# Reading the interface of a minibinder for a Clostridium RNA ligase family protein

The target was a 2',5' RNA ligase family protein from Clostridium.

Target sequence: MDRYVLVCLIEGKAEKFHDGLVSSVCQKFNKRRQKLPAHITLKAPFETDKISEMERVLEDFTAKRIKTPIKVSGFGKFRRDVIYMDVEVSQEAKEVHDELIEELIKIPWIEFKSNEGKDKVFHCTIVSRRIQDKFKEIWDYVNEHTYVFKLYFDNLSLYKWKDNTWVLYRKFKFREQ

Starting binder: MTVAERYGLTEAEEDEGYEAYQQFLWRRGLLPYDPETGEVLPAYPDDEAYDNAAINALRKYDWDDFLEAYLR

A model of the two together, with the target as the first chain:
């Protein structure tokens, strides 16, 4: 059994902004950097020995659909545990996401916990874990920054857990047009 | 306006409420770390599992809703 996660990678100028802000936070507050690059999680980590079934679904899914708009702006938090860049999905992007969840649920071995699926807060994590001791300071620092990026939900990317980190396993791109 | 702002809580009062919220989530198996030690539980070996648990706990029991009930 191997462990995987399914994400949408955030690339380009938004990735550079995210990388710079994450690096700044981690250096200033002596916090550990997350192991994935800038991303939006689509399916939380799962274990399988049948990843080829997931790959088939993702390949077929992206082959039939075009990329859809998203907007990344502002910051949010989950309790005192996670600080993130807020992601606003267009109606089109939300529909594509929800269709993806419907296809993933059909995979016999996949498990969706009560806290996953179509009803999620789309986000791109800046920092999490062990930030409670400095949370207010980190939050205030992060909110000194302002940004707006108009992007696309344009990829489904599988990462594999290997040697205590995430390694890109396979990336599937939606059509441009 | 947050519940803390509406009730005029000091930072210490909000921290007390947050500690109660952590214990509430912990008793229900919804907290990915031990609130006494801060140690992340073994079931969350990676940042993604941790973040997912944090998001889902908040969505199940909203912090502002909890705090308002706690203060009444």
């Amino acid at each position: 059994m191997d462990r995987y996660v399914l994400v949408c990678l955030i690339e380009g100028k938004a990735e550079k902004f995210h990388d710079g802000l994450v690096s700044s936070v981690c250096q200033k507050f002596n916090k550990r950097r997350q192991k994935l690059p800038a991303h939006i999680t689509l399916k939380a980590p799962f274990e399988t020995d049948k990843i080829s079934e997931m790959e088939r679904v993702l390949e077929d899914f992206t082959a039939k659909r075009i990329k859809t708009p998203i907007k990344v702006s502002g910051f949010g938090k989950f309790r005192r545990d996670v600080i993130y860049m807020d992601v606003e999905v267009s109606q089109e992007a939300k529909e594509v996401h929800d269709e993806l969840i419907e296809e993933l649920i059909k995979i016999p071995w996949i498990e969706f916990k009560s806290n996953e699926g179509k009803d999620k807060v789309f986000h791109c994590t800046i920092v999490s874990r062990r930030i409670q001791d400095k949370f207010k300071e980190i939050w205030d620092y992060v909110n000194e920054h302002t940004y707006v990026f108009k992007l696309y939900f344009d990829n489904l990317s599988l990462y594999k857990w290997k040697d205590n980190t995430w390694v890109l396993y396979r990336k599937f791109k939606f059509r441009e047009q | 306006m947050t519940v803390a702002e509406r009730y005029g809580l000091t930072e210490a009062e909000e921290d007390e409420g947050y500690e109660a919220y952590q214990q509430f989530l912990w008793r229900r198996g919804l907290l990915p770390y031990d609130p006494e030690t801060g140690e992340v539980l073994p079931a969350y070996p990676d940042d993604e599992a941790y973040d997912n648990a944090a998001i889902n706990a908040l969505r199940k029991y909203d912090w502002d809703d909890f705090l308002e009930a706690y203060l009444r």

Every structure and outcome described here was computed, and none was measured in an experiment.

## Helix 3 and the loop before it

The first trial put tyrosine in place of the binder's Asp51, which hydrogen-bonded to target Gln34, Thr125 and Ser128 and rested against Val82. The mutant was predicted to be a far poorer binder than the starting design, which remained the incumbent, the best design so far. It could not be placed reliably on the target. A bulky ring probably could not fit where a short carboxylate had served several polar partners.

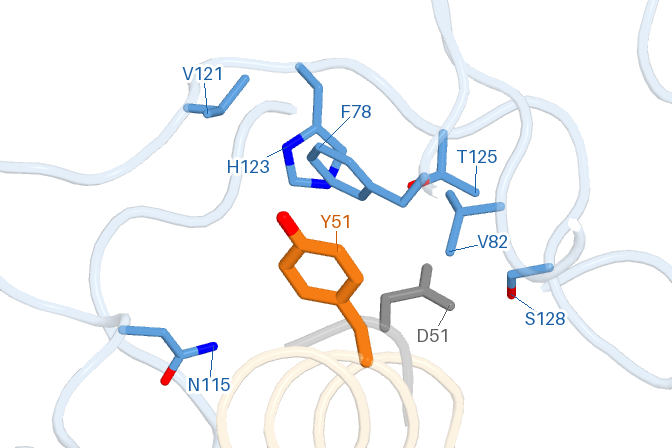
Tyrosine in place of Asp51 near target Val82, Thr125 and Ser128, with the old side chain gray, the new one orange and target residues blue. The close-ups each come from a single predicted structure, whose polar contacts are dashed; the description keeps to bonds found in a majority of the models.

The second trial combined arginine in place of Glu11, aspartate in place of Glu48 and tyrosine in place of Asn52. Glu11 had no steady partner, Asn52 touched target Ala44, and Glu48 lay against target Leu36, His39 and Pro45, hydrogen-bonding to His39 and Thr41. The set was predicted to destabilize binding and was dropped. No dependable complex emerged. The shorter aspartate may have fallen short of its partners, though its effect was not isolated.

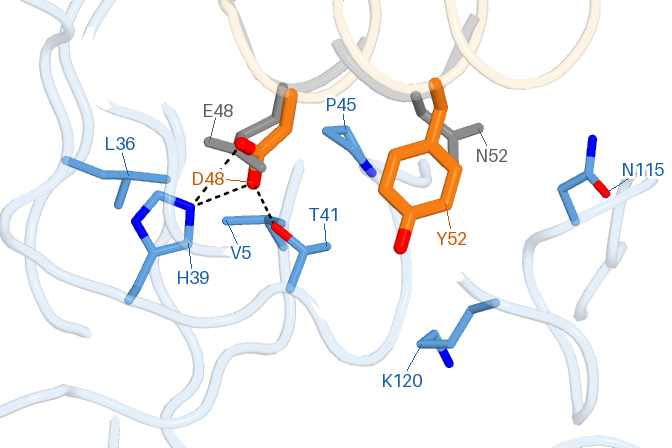
Aspartate in place of Glu48 and tyrosine in place of Asn52, near target His39, Thr41 and Asn115.

Next came tryptophan in place of Pro32, a loop residue that only grazed target Arg79. Taken alone, this mutant was expected to bind less tightly than the incumbent. The indole settled on target Asp81, but hydrogen bonds from binder Asp47 and Ala54 to target Lys35 and Arg79, respectively, disappeared. Accommodating the ring may have shifted helix 3.

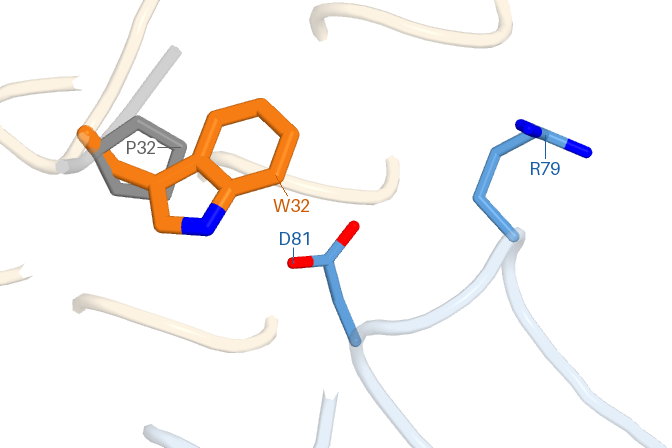
Tryptophan in place of Pro32, beside target Arg79 and Asp81.

The fourth trial put glutamine in place of Ile55, which leaned on target Phe78, and glutamate in place of Arg59, which contacted target Asp119, Lys120 and Val121, forming a salt bridge with Asp119. Predicted affinity was neither clearly raised nor lowered, so the incumbent stayed. Gln55 kept the Phe78 contact and hydrogen-bonded to the target's Val121 backbone, while Glu59 lay against target Asn115. Gains and losses may have cancelled.

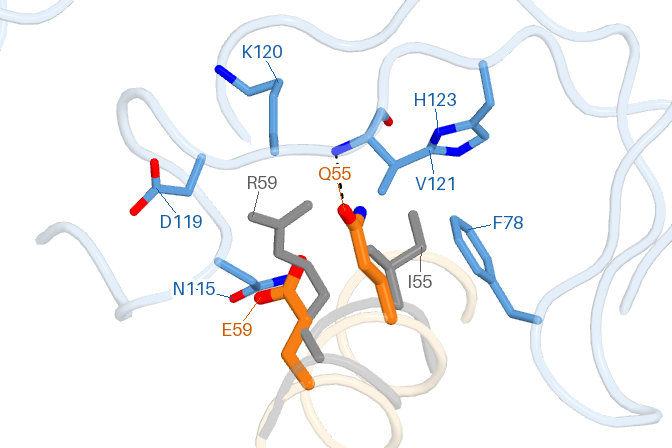
Glutamine in place of Ile55 and glutamate in place of Arg59, near target Phe78, Asp119 and Val121.

The fifth trial placed glutamine in place of Asn52, the neighbor of target Ala44. The computed effect on binding was positive, and this design became the incumbent. Gln52 still touched Ala44, while binder Tyr50 lost contact with target Asp81. The longer amide may have fitted more comfortably, but the contacts did not explain the gain.

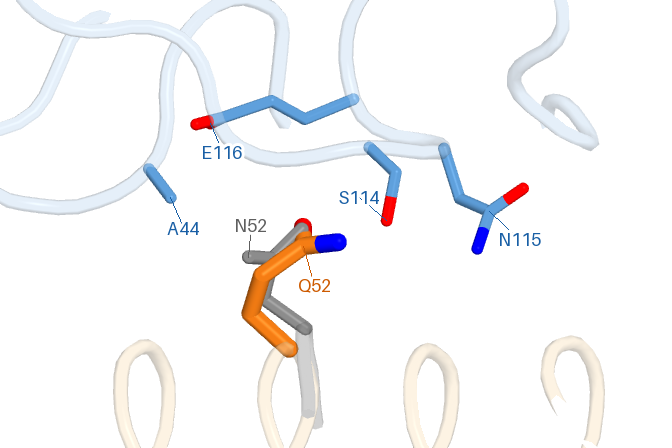
Glutamine in place of Asn52, near target Ala44, Asn115 and Glu116.

## Helix 2 and the target's arginines

The sixth trial tested phenylalanine in place of Gln22, which brushed target Gln132. The modelled consequence for complex formation was a large loss. Phe22 met target Arg80, binder Tyr33 gained a hydrogen bond to target Gln132, and binder Tyr50 left target Ser128. These small shifts did not account for so large a penalty.

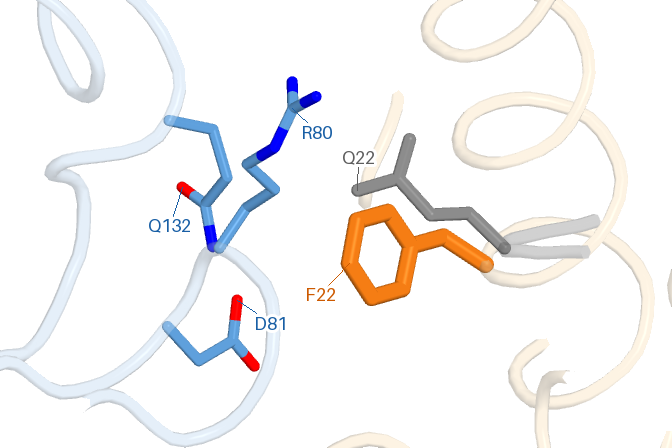
Phenylalanine in place of Gln22, near target Arg80, Asp81 and Gln132.

The seventh trial brought aspartate in place of Tyr44, glutamine in place of Asp47 and tryptophan in place of Asn56. The Tyr44 backbone hydrogen-bonded to target Arg129, Asp47 formed salt bridges with target Arg32 and Arg129, and Asn56 skimmed the target loop around Ser114. Against the incumbent, this was predicted to leave a far poorer binder, with no well-defined bound arrangement. Removing a negative charge between arginines was one plausible cause.

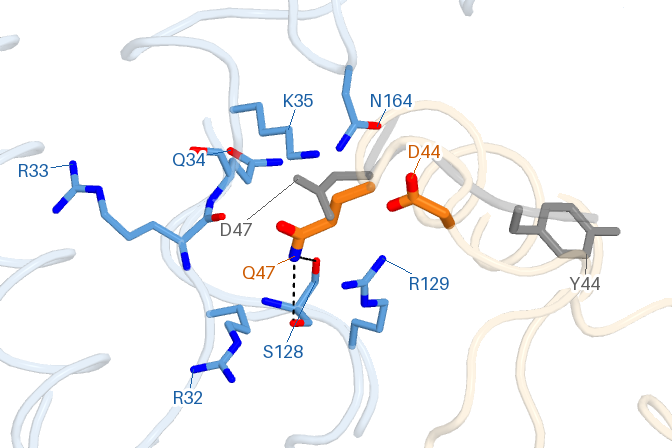
Glutamine in place of Asp47 and aspartate in place of Tyr44, near target Arg32, Lys35 and Arg129.

The eighth trial put glutamine in place of Tyr18, leucine in place of the salt-bridging Asp47 and glutamate in place of Trp63. Both aromatic residues lay against target Arg79, and Tyr18 also engaged target Arg80. The computed verdict was strongly destabilizing, and the binder's position became uncertain. Loss of the Asp47 charge was again a suspect, though loss of the rings could have contributed.

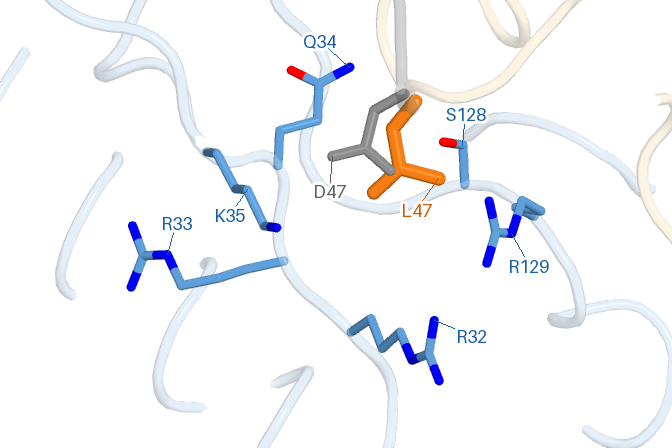
Leucine in place of Asp47, near target Arg32, Gln34 and Arg129.

The ninth trial exchanged those same rings, with aspartate in place of Tyr18 and isoleucine in place of Trp63. It added glutamine in place of Tyr50, which touched target Ser128 and Arg129 and hydrogen-bonded to Gln132. This variant was expected to bind about as tightly as the incumbent and was not kept. Asp18 formed salt bridges with target Arg79 and Arg80, while Gln50 and Ile63 still reached Arg129 and Arg79, respectively. Charge pairing apparently made up for lost aromatic packing.

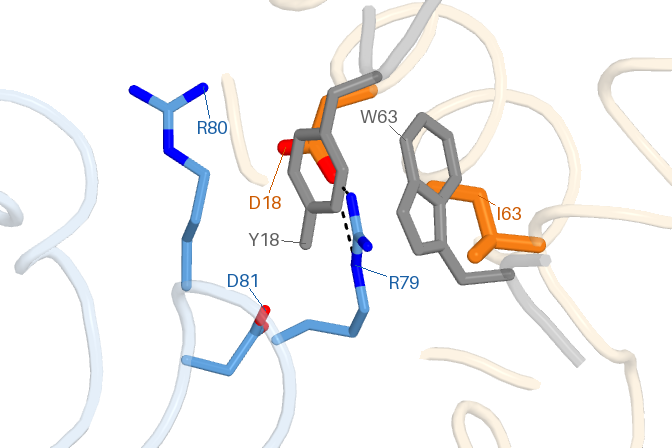
Aspartate in place of Tyr18 and isoleucine in place of Trp63, beside target Arg79 and Arg80.

The tenth trial paired arginine in place of Tyr7, which had no lasting target contact, with phenylalanine in place of Gln22, at the fringe of target Gln132. Relative to the incumbent, predicted affinity was sharply lowered. Arg7 found no partner, and Phe22 now lay on target Arg79. Given the sixth trial, phenylalanine was the likelier cause in this background.

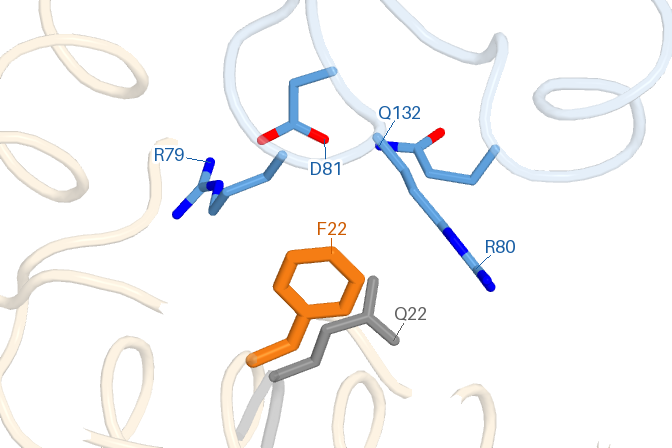
Phenylalanine in place of Gln22, near target Arg79, Arg80 and Gln132.

## The site around target His39

The eleventh trial put arginine in place of Tyr44, methionine in place of Glu48 and leucine in place of Ile55. On the target, the Tyr44 backbone had bonded to Arg129, Glu48 had bonded to His39 and Thr41, and Ile55 had touched Phe78. The predicted effect on binding was strongly negative, and no trustworthy complex resulted. Methionine has reach but cannot reproduce a carboxylate's hydrogen bonds, which may have mattered here.

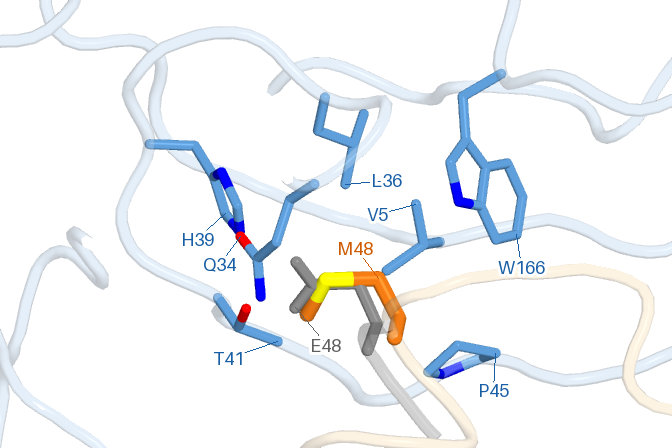
Methionine in place of Glu48, near target Leu36, His39 and Thr41.

The twelfth trial tried leucine in place of Glu48 at that same site, with arginine in place of Tyr33 and methionine in place of Arg59. Tyr33 had contacted target Asp81 and Gln132, and Arg59 had contacted target Asn115 and the Asp119 backbone. The modelled consequence was a large loss for complex formation, leaving the new contacts unresolved. Every Glu48 replacement fared worse, suggesting that both length and charge mattered, although none was tested alone.

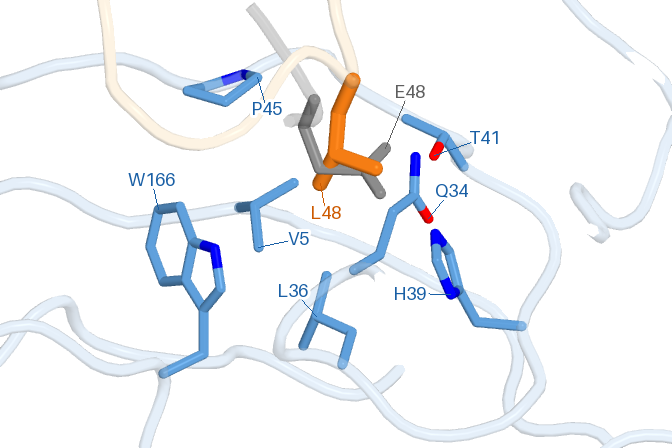
Leucine in place of Glu48, near target Val5, His39 and Thr41.

## The surface around target Asp81 and Arg129

The thirteenth trial combined aspartate in place of Arg27, which had no regular target partner, with tryptophan in place of Tyr50, the neighbor of target Ser128, Arg129 and Gln132. The pair was predicted to make a better binder, and both joined Gln52 in the new incumbent. Trp50 gave up the Gln132 hydrogen bond but extended to target Asp81, while Asp27 remained unpartnered. Either the broader ring or a more negative charge near this arginine-rich site could have helped.

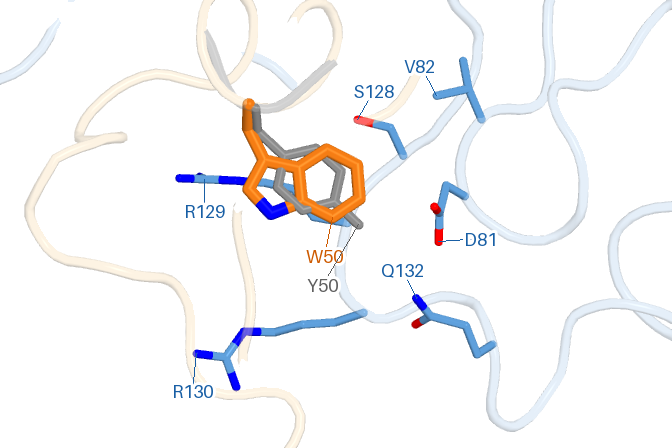
Tryptophan in place of Tyr50, near target Asp81, Ser128 and Arg129.

The fourteenth trial put tyrosine in place of Trp50, methionine in place of Leu58 and proline in place of Arg59. On the target, Trp50 had covered Asp81, Ser128 and Arg129; Leu58 had touched Phe78, Arg79 and Asp81; and Arg59 had bonded to Asn115 and Asp119. The combination was computed to destabilize binding and was set aside. Tyr50 regained its bond to target Gln132, but Met58 kept only Phe78, and Pro59 made neither of arginine's hydrogen bonds. Proline, lacking a backbone NH, may also have disturbed the helix.

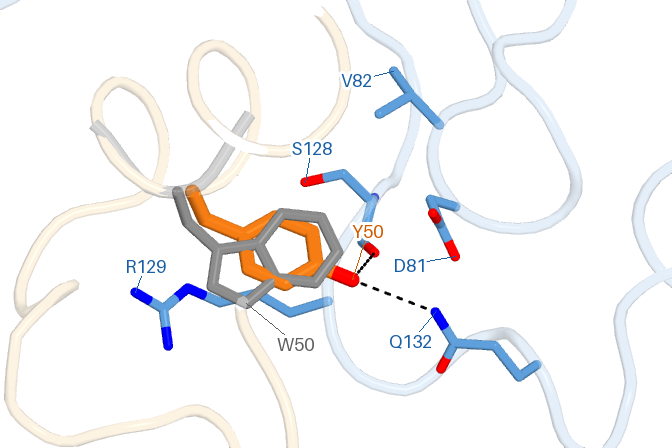
Tyrosine in place of Trp50, near target Ser128, Arg129 and Gln132.

The fifteenth trial again put tyrosine in place of Trp50, now with phenylalanine in place of Gln22 and isoleucine in place of Ala54. Trp50 and Ala54 had both touched target Asp81, while Gln22 scarcely reached target Gln132. This variant was expected to bind more tightly than the incumbent and replaced it.

Phe22 and Ile54 both rested on Asp81, and Tyr50 retained target Arg129. Binder Glu14 gained a salt bridge to target Arg80, and binder Tyr18 took over from Tyr33 in hydrogen-bonding to Asp81. Phe22 had twice accompanied large predicted losses, so its effect seemed to depend on its surroundings, perhaps on Ile54. No single mutation could be credited.

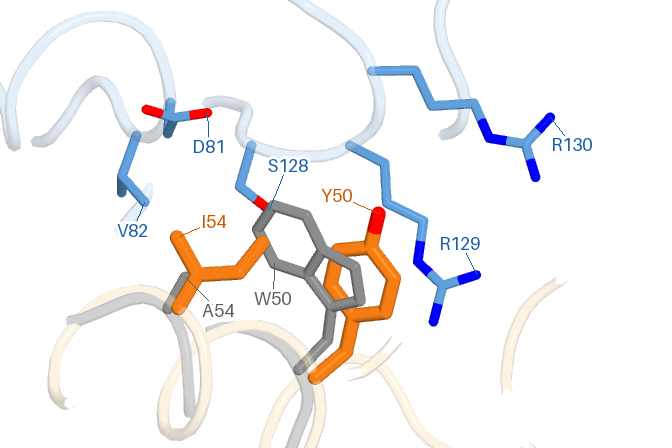
Tyrosine in place of Trp50 and isoleucine in place of Ala54, near target Asp81, Val82 and Arg129.

## The interface as a whole

That design was the best overall and was predicted to bind far better than the start, from which it differed by Phe22, Asp27, Gln52 and Ile54.

Final binder: MTVAERYGLTEAEEDEGYEAYFQFLWDRGLLPYDPETGEVLPAYPDDEAYDQAIINALRKYDWDDFLEAYLR

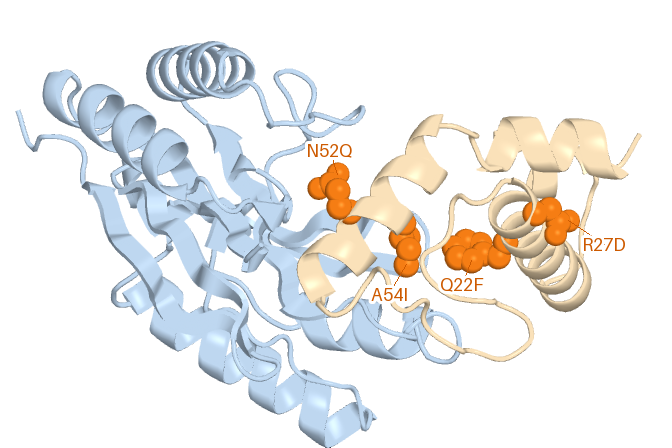
The final complex, with the target pale blue, the binder pale orange and side chains that differ from the start as orange spheres.

The predictions favored an acidic stretch at the start of helix 3: Asp46 facing target Arg3, Asp47 pairing with target Arg32 and Arg129, Glu48 reaching target His39 and Thr41, and a compact Asp51 bonding to target Gln34 and Ser128. Further along, they preferred glutamine to asparagine at position 52. The best design also set hydrophobic Ile55 and Leu58 against target Phe78 and met target Arg79 and Arg80 with acidic or aromatic residues at positions 14, 15, 18 and 63. Positions 18, 50, 55, 59 and 63 tolerated some alternatives in combination.

The predictions argued against tyrosine at binder position 51 and tryptophan at 32 and, less directly, against replacing Asp47 or Glu48 or putting proline at 59. They favored Phe22 only in the design that also carried Asp27 and Ile54.